Scientist: The target is a DUF2845 domain-containing protein from Desulfovibrionales: MRKHFFFLALLLFFAHPAQAADMRCQGDLMTPGTIITKVRQKCGDPLWEDRIGEVKSTTRSGGERLLYITQLTYEASGGYYVLTFEGGELKQSEFFQK

The starting antibody Fv, numbered sequentially along each chain, is: VH: EVKLQESGAELVKPGASVKLSCKASGYTFTSDVVDWVKQRPGQGLEWIGNIIILFNVVNYNEKFKNKATLTVDTSSSTAYMQLSSLTSDDSAVYYCARLATFSPSSRNIRLEFWGQGTSVTVSS VL: DIVMTQSQKFMSTSVGDRVSITCKASQNIGSLLSWYQQKPGKSPKPLIYWASNRHTGVPDRFTGSRSGTDFTLTISNVQSEDLADYFCEQKFQIPRTFGAGTKLELK

A model of the two together, with the target as the first chain:
């Protein structure tokens, strides 16, 4: 859920709602703040990935850089995890049961 | 059933503005990304921009940043694109397209839907 | 901007044939490439995402592949209903960019 989860969760489908759930890989729980390289190392290759957009960020020196918003999709635990990253930092994990 | 329904055809005068809509039904709108695409007859497809609802982020193709304004109304599951200062170059079909992470009605985890397109004709 | 080049504008084929439509990216985009089919007067229909994954409902005669920056959509056992424009889209960065399309024609 969220950041704040409330406005996403309030519109759940009753039949098969997505659930906020952290994915466990090789004993480690992939929680918000985990960097994408650790997720790839611990969880392996995703089924696919999407780069859904970008945000601009201000660097320490006052310049700008683009931070990609990336989603990795894994199959595990009888379902699918969709992990959403901003600038390589995990922001949200959603689980969809098969 | 997941559907995207775009607003009807528009015939508008040069210099005016138009606001196109793209309504989603059959699932929640708030976790998805809505893209807008322009297609002129005999020309290729041009990506205008998207809105990433989860992050409340709008990305524009630089070419369209002073032409298009993208918004969403999550309570009605409707995305909007306003086109301003219309000229004949804006006459085109405009599509909304959306990537849905999961669709309970079809039980598929990755779906991409395109609306039927909205024809905009700027009369000279 | 990333340029997506479809070098063949037209391809002629016969029912039952195998055709390959190519798309080349001007830089490395990984597998972040989609293929679409568009028939006259219709919206684009998604066929392939992430270079090789078929969208739900797309017949298995459509396959996608990648070799570096070269991407291929292969249609085996071409059917009369496959007469359409086919184009690629990179989803690696903003702005998204499309190939100019390849029109598949039946003899």
């Amino acid at each position: 859920m969220r950041k704040h989860f409330f406005f996403l969760a309030l519109l759940l489908f009753f039949a098969h709602p997505a659930q906020a759930a952290d994915m466990r890989c090789q004993g480690d729980l992939m929680t918000p703040g985990t960097i994408i390289t650790k997720v790839r190392q611990k969880c392996g290759d995703p089924l696919w990935e999407d780069r859904i957009g970008e945000v601009k960020s201000t660097t320490r020196s006052g310049g700008e850089r683009l931070l990609y918003i990336t989603q990795l999709t894994y199959e595990a635990s009888g379902g699918y995890y969709v992990l959403t990253f901003e600038g390589g930092e995990l922001k949200q994990s959603e689980f969809f049961q098969k | 059933e997941v559907k995207l329904q775009e607003s009807g055809a528009e015939l508008v005068k040069p210099g005016a503005s138009v606001k196109l809509s793209c309504k989603a039904s059959g699932y929640t709108f708030t976790s998805d990304v809505v893209d807008w695409v322009k297609q002129r007859p005999g020309q290729g497809l041009e990506w205008i921009g998207n809105i990433i609802i989860l992050f409340n982020v709008v990305n524009y193709n630089e070419k369209f940043k002073n032409k298009a304004t993208l918004t969403v109304d999550t309570s009605s599951s409707t995305a909007y694109m306003q086109l301003s200062s219309l000229t004949s170059d804006d006459s085109a079909v405009y599509y909304c397209a959306r990537l849905a992470t999961f669709s309970p009605s079809s039980r598929n985890i990755r779906l991409e839907f395109w609306g039927q397109g909205t024809s905009v004709t700027v009369s000279s | 901007d990333i340029v997506m080049t479809q070098s063949q504008k037209f391809m002629s084929t016969s029912v039952g044939d195998r055709v390959s439509i190519t798309c080349k990216a001007s830089q490395n985009i990984g597998s972040l490439l989609s293929w679409y089919q568009q028939k006259p007067g219709k919206s684009p229909k998604p066929l392939i995402y992430w270079a090789s994954n078929r969208h739900t409902g797309v017949p298995d005669r459509f396959t996608g592949s990648r070799s570096g920056t070269d991407f291929t959509l292969t249609i085996s056992n071409v059917q009369s209903e496959d007469l359409a424009d086919y184009f690629c889209e990179q989803k690696f960065q903003i702005p998204r960019t499309f190939g100019a399309g390849t029109k598949l024609e039946l003899k």

Colleague: Every structure and outcome here is a prediction, and none comes from a binding measurement.

Scientist: The first mutant pairs heavy-chain V33→F with light-chain Y49→R. The valine rests against target I52, and the tyrosine against target W48. What happens?

Colleague: It underperforms the starting design in silico, and no reliable binding pose emerges. Phenylalanine may crowd target I52, or arginine may be a poor substitute for an aromatic ring beside W48, but the two effects can't be separated.

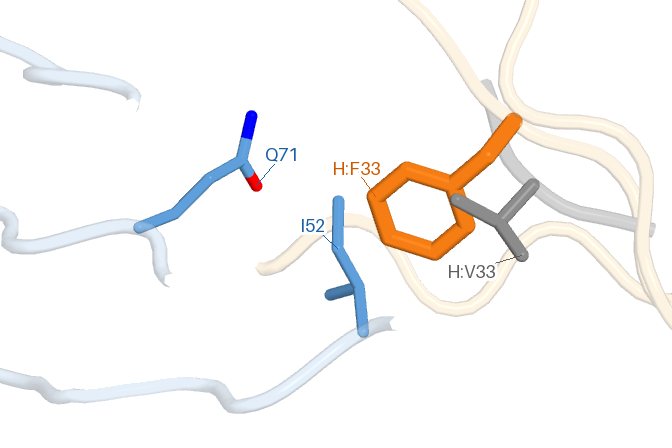
Heavy-chain V33→F is shown near target I52 and Q71, with the old side chain gray, the new one orange and target residues blue. Throughout, dashed lines are the polar contacts of just the one model drawn; the text goes by what most predictions agree on, which may be fewer bonds.

Scientist: What about heavy-chain V33→L alone, at that same CDR-H1 contact with target I52?

Colleague: That is expected to reduce affinity, so valine stays. Leucine still meets target I52 but gains no new partner. Both larger replacements appear in losing mutants, which suggests a space suited to a compact side chain.

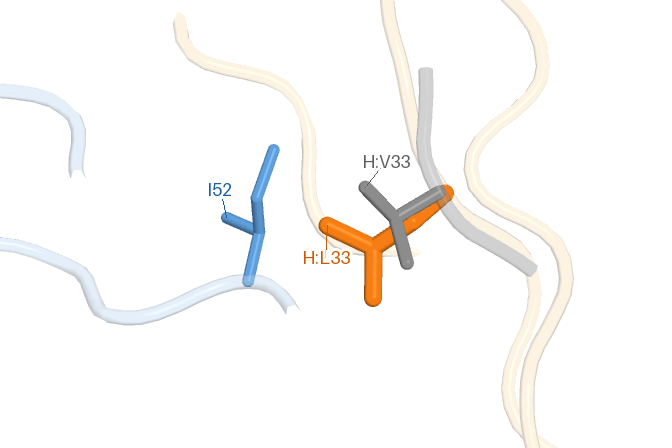
Heavy-chain V33→L is shown beside target I52.

Scientist: Heavy-chain R107, in CDR-H3, has no consistent contact with the target. How does R107→K fare?

Colleague: Predicted affinity is about unchanged, and the mutation isn't kept. Lysine finds no stable partner either, as might be expected when an exposed position keeps its charge. Elsewhere, heavy-chain F55 loses touch with target K91, and heavy-chain T101 with target F96, at no evident cost.

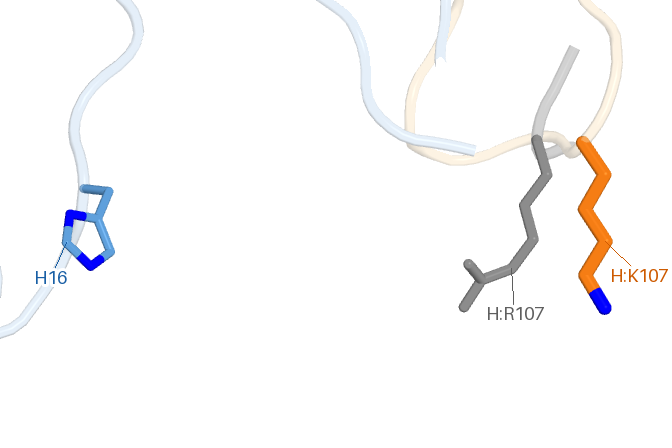
Heavy-chain R107→K is shown with target H16.

Scientist: In the same loop, heavy-chain L99 only grazes target D50. What does L99→D do?

Colleague: The mutant underperforms the starting design by a wide margin in silico and can't be placed on the target with confidence. A likely reason is that it brings a negative charge close to the negative D50. Losing leucine's hydrophobic bulk could also unsettle the loop.

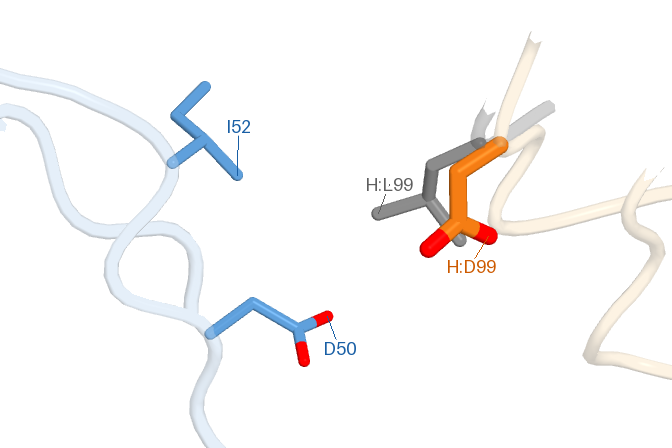
Heavy-chain L99→D is shown near target D50 and I52.

Scientist: Heavy-chain R110 lies against target W48 and forms a salt bridge with target D50. What comes of R110→Q?

Colleague: A large drop in affinity is expected, so arginine stays. There is no dependable pose to inspect. Glutamine is shorter and neutral, though, and can't form that salt bridge, so the charge pairing with D50 probably anchors this part of CDR-H3.

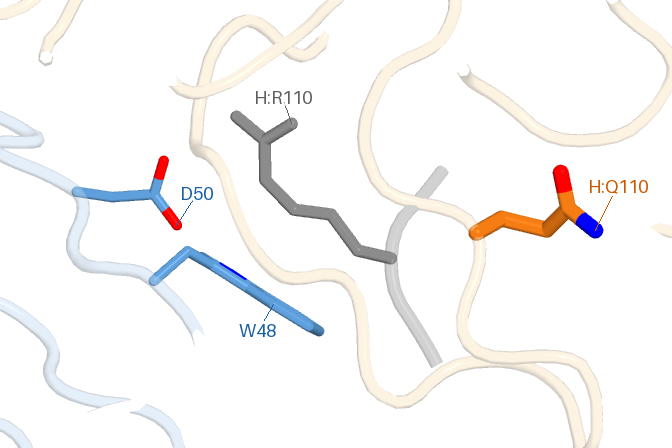
Heavy-chain R110→Q is shown with target W48 and D50, with the mutant overlaid on the earlier design's pose.

Scientist: Next are heavy-chain F55→M and light-chain N53→L. The phenylalanine, in CDR-H2, contacts target I69, T84, E86 and K91, while the asparagine, in CDR-L2, brushes target L47 and W48.

Colleague: Together they outperform the starting design in silico, making this the best design so far. Methionine keeps the contacts with I69 and E86, and leucine settles against W48. Heavy-chain V57 also gains target I69, while heavy-chain I52 loses target G53. A nonpolar neighbour may suit the tryptophan better, or flexible methionine may fit more easily, but neither mutation can take the credit alone.

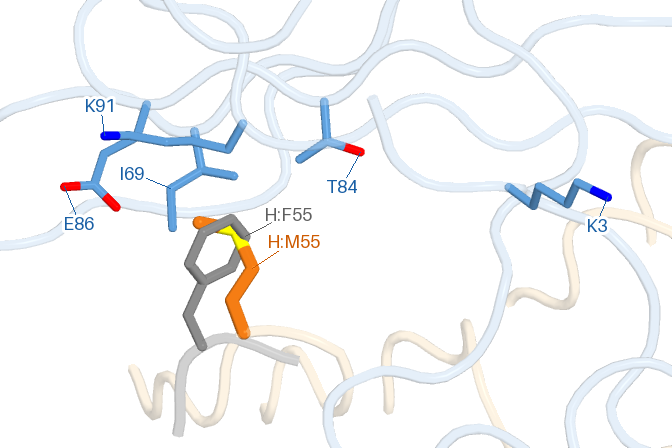
Heavy-chain F55→M is shown among target K3, I69, T84, E86 and K91.

Scientist: On that background, what about heavy-chain S31→H with heavy-chain R110→L? The serine hydrogen-bonds to target E94, and the arginine engages target W48 and D50.

Colleague: This pair is expected to reduce affinity sharply and is dropped. No convincing pose is found. Removing the D50 salt bridge could be enough to explain that, given the glutamine result, although histidine might also disturb the bond to E94.

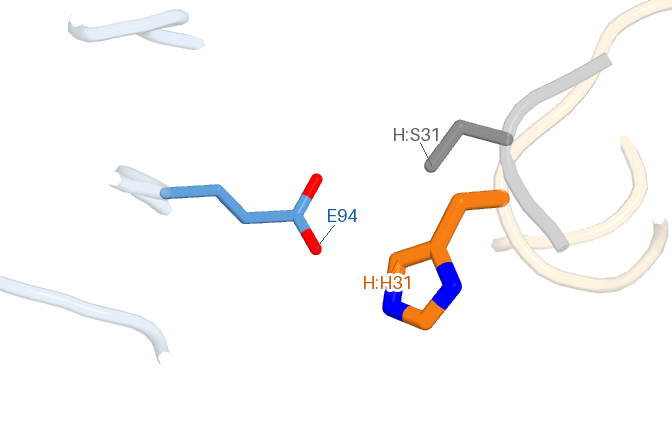
Heavy-chain S31→H is shown beside target E94.

Scientist: Heavy-chain I52, in CDR-H2, touches the target's own I52 and I69. How does heavy-chain I52→F compare?

Colleague: It is expected to enhance affinity, and it joins the best design so far. Phenylalanine retains both target isoleucines and reaches target T84 as well. The broader ring probably covers this largely hydrophobic strand surface more fully, and here the gain belongs to a single mutation.

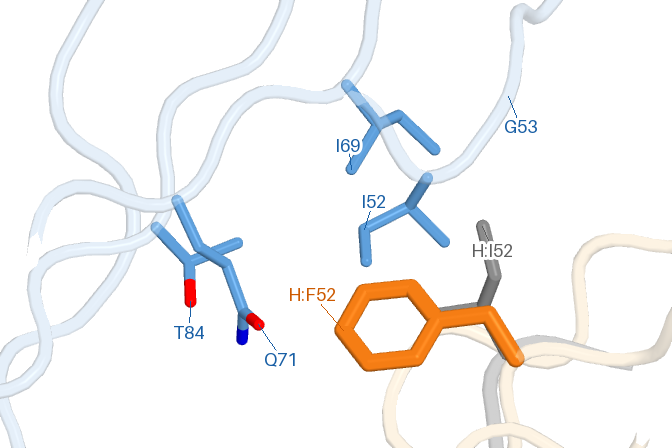
Heavy-chain I52→F is shown with target I52, G53, I69, Q71 and T84.

Scientist: Suppose that ring on target I52, I69 and T84 changes through heavy-chain F52→Y, along with heavy-chain T30→I. The threonine only skims target E94.

Colleague: In silico, the mutant falls far below the best design so far, and its placement is uncertain. Tyrosine's hydroxyl may be hard to accommodate against a nonpolar patch. Isoleucine could instead be disturbing CDR-H1, so the cause stays open, and neither mutation is kept.

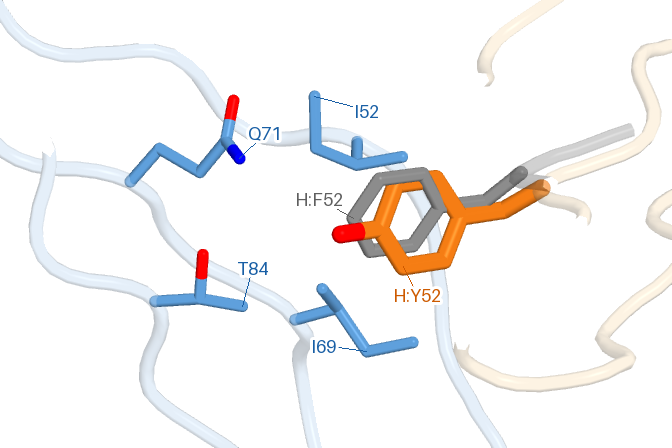
Heavy-chain F52→Y is shown near target I52, I69, Q71 and T84, with the mutant overlaid on the earlier design's pose.

Scientist: Another mutant takes the ring off that patch with the reversal heavy-chain F52→I, and adds light-chain I94→L in CDR-L3, where isoleucine contacts target G53. What is the result?

Colleague: It underperforms in silico and is set aside. The restored heavy-chain isoleucine holds target I52 and I69 but loses T84. The light-chain leucine touches target G53 and E54 and makes a backbone hydrogen bond to E54. Those additions apparently don't offset giving up phenylalanine, though leucine's own effect isn't isolated.

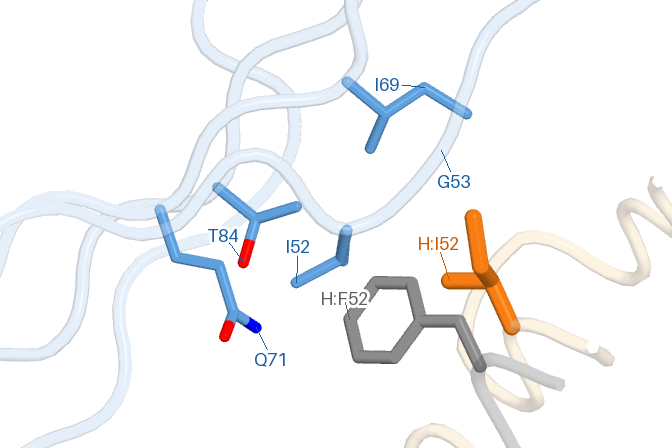
Heavy-chain F52→I is shown with target I52, G53, I69, Q71 and T84.

Scientist: Heavy-chain L54 leans on target Q92, and light-chain framework residue Y49 on target W48. What if they change together, L54→N and Y49→W?

Colleague: Much weaker binding is predicted, so both original residues stay. Without a trustworthy pose, the explanation is tentative: asparagine gives up leucine's nonpolar surface, and tryptophan may be too bulky beside W48. Both replacements of light-chain Y49 occur in losing mutants, but each comes with a second mutation.

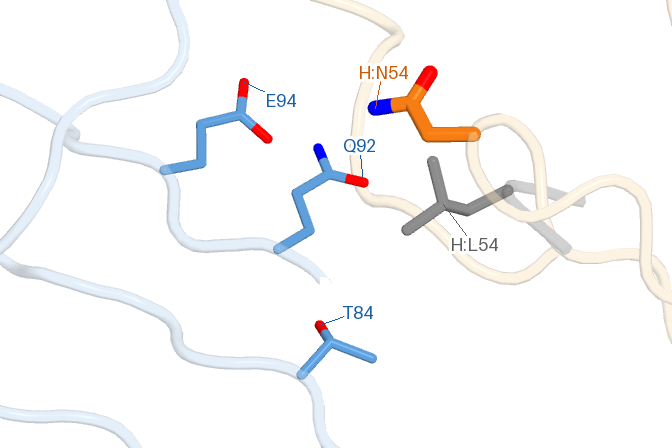
Heavy-chain L54→N is shown near target T84, Q92 and E94.

Scientist: And heavy-chain F52→E by itself, where the ring meets target I52, I69 and T84?

Colleague: It heavily underperforms the best design so far in silico, with no well-defined pose, and phenylalanine is retained. Glutamate would replace aromatic packing with a charge against the target's isoleucines. Taking a carboxylate out of water without a compensating partner is costly, which probably explains the loss.

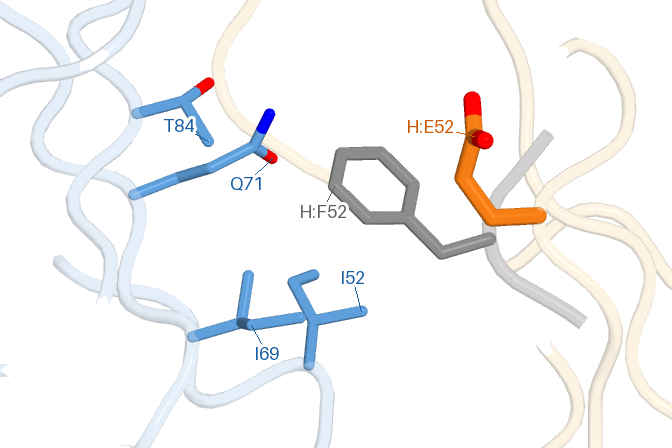
Heavy-chain F52→E is shown with target I52, I69, Q71 and T84, with the mutant overlaid on the earlier design's pose.

Scientist: Heavy-chain T101 now sits against target V82 and F96, and light-chain L53 against target W48. How do T101→L and L53→F do together?

Colleague: They are expected to reduce affinity, and neither is carried forward. The heavy-chain leucine makes only glancing contact with target Q71, V82 and F96, while the light-chain phenylalanine still lies on W48. The looser contact hints that small threonine fits its site better, although the phenylalanine may contribute to the loss.

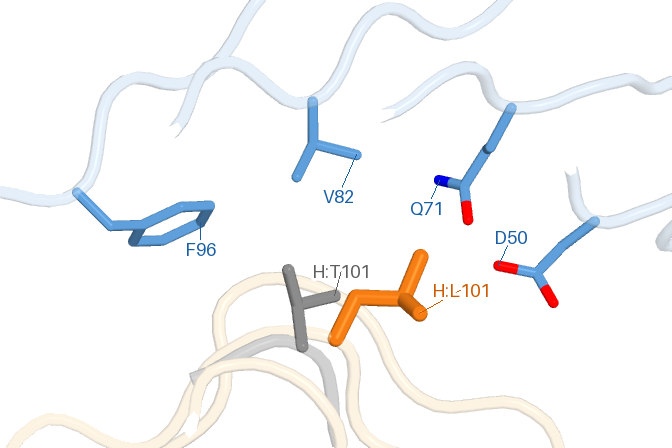
Heavy-chain T101→L is shown among target D50, Q71, V82 and F96.

Scientist: What about L54→K and L99→R, both heavy-chain mutations? The first leucine contacts target Q92, and the second just reaches target D50.

Colleague: The mutant is roughly level with the best design so far in silico and doesn't replace it. Lysine keeps Q92 and adds a salt bridge to target E94. Arginine forms a salt bridge with D50 and a hydrogen bond to target Q71. These contacts don't explain the lack of gain; perhaps the cost of stripping water from the charges cancels their benefit.

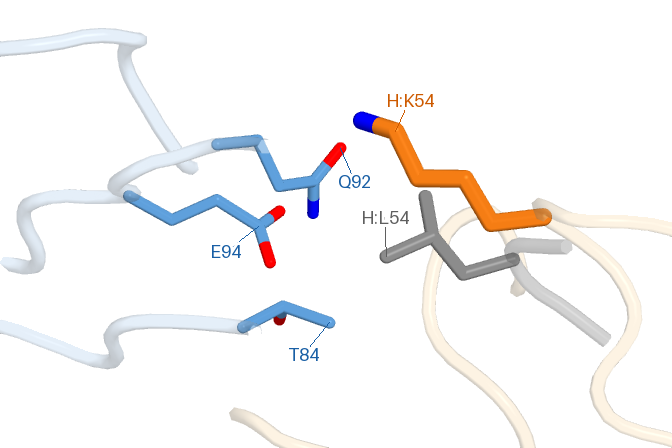
Heavy-chain L54→K is shown near target T84, Q92 and E94.

Scientist: Heavy-chain F102, in CDR-H3, touches target F96, and light-chain L32, in CDR-L1, touches target R51. What follows from F102→W with L32→G?

Colleague: The combination is expected to enhance affinity and becomes the best design so far. Tryptophan spans target Y80, F96 and Q97, while glycine has no lasting target contact. The larger ring plausibly makes fuller use of this aromatic patch. Removing leucine might also ease the fit around R51, so the gain belongs to the pair.

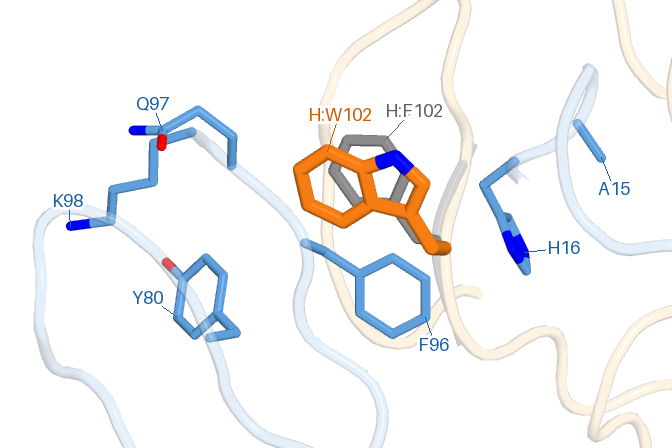
Heavy-chain F102→W is shown with target A15, H16, Y80, F96, Q97 and K98, with the old binder overlaid on the new pose.

Scientist: Then take light-chain G32→L with light-chain R96→S. The glycine has no regular partner, and the arginine, in CDR-L3, hydrogen-bonds to the backbone of target R51.

Colleague: That mutant greatly underperforms in silico and is discarded. The pose shifts, serine makes no sustained contact, and leucine only brushes target E49, D50 and R51. Light-chain F92 gains a backbone hydrogen bond to target R51, but heavy-chain W102 loses target Q97. Since earlier designs accommodate this leucine, losing the arginine's hold on the backbone seems the likelier cause, though it isn't tested alone.

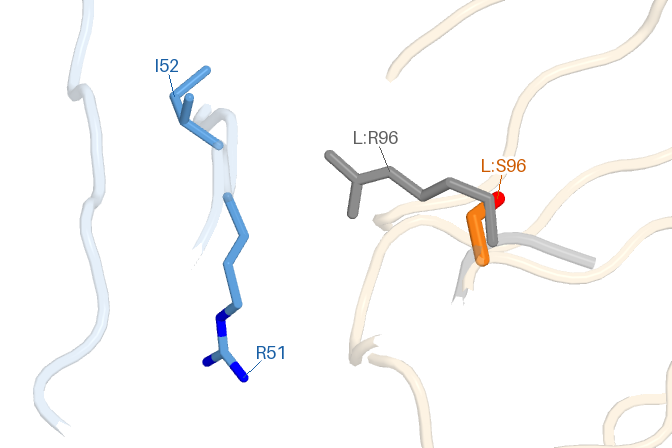
Light-chain R96→S is shown beside target R51 and I52.

Scientist: Which design is best overall?

Colleague: The one carrying heavy-chain I52→F, F55→M and F102→W with light-chain L32→G and N53→L. It far outperforms the starting design in silico, and its interface is predicted with confidence. Its sequence is: VH: EVKLQESGAELVKPGASVKLSCKASGYTFTSDVVDWVKQRPGQGLEWIGNIFILMNVVNYNEKFKNKATLTVDTSSSTAYMQLSSLTSDDSAVYYCARLATWSPSSRNIRLEFWGQGTSVTVSS VL: DIVMTQSQKFMSTSVGDRVSITCKASQNIGSGLSWYQQKPGKSPKPLIYWASLRHTGVPDRFTGSRSGTDFTLTISNVQSEDLADYFCEQKFQIPRTFGAGTKLELK

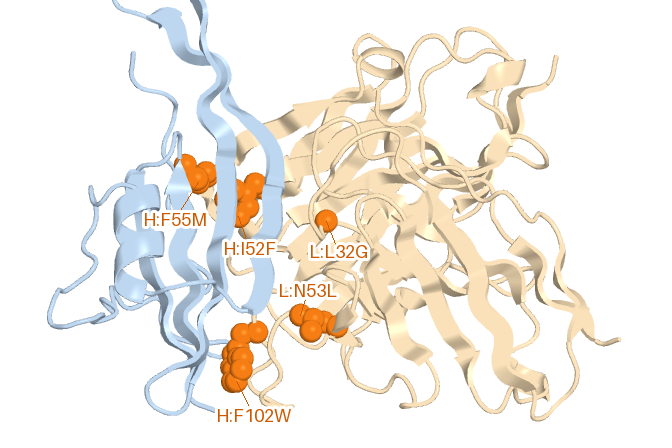
The whole final complex is shown with the target pale blue, the binder pale orange and the side chains that differ from the start as orange spheres.

Scientist: So what does this target want from a binder?

Colleague: The predictions favor well-fitted hydrophobic side chains across its strands. The clearest case is heavy-chain F52 on target I52, I69 and T84. Paired mutations also support heavy-chain W102 on target Y80 and F96 together with a small light-chain G32, and heavy-chain M55 on target I69 together with light-chain L53 on target W48.

They also favor keeping specific polar anchors: above all, positive heavy-chain R110 against target D50, and probably light-chain R96 on the backbone of target R51. Extra salt bridges bring no automatic predicted gain. Compact residues seem preferable at heavy-chain V33 and, less certainly, T101. The changes to avoid are removing those arginines, enlarging residues that already fit, and placing negative charge at heavy-chain position 99 beside target D50 or at heavy-chain position 52 on the hydrophobic patch.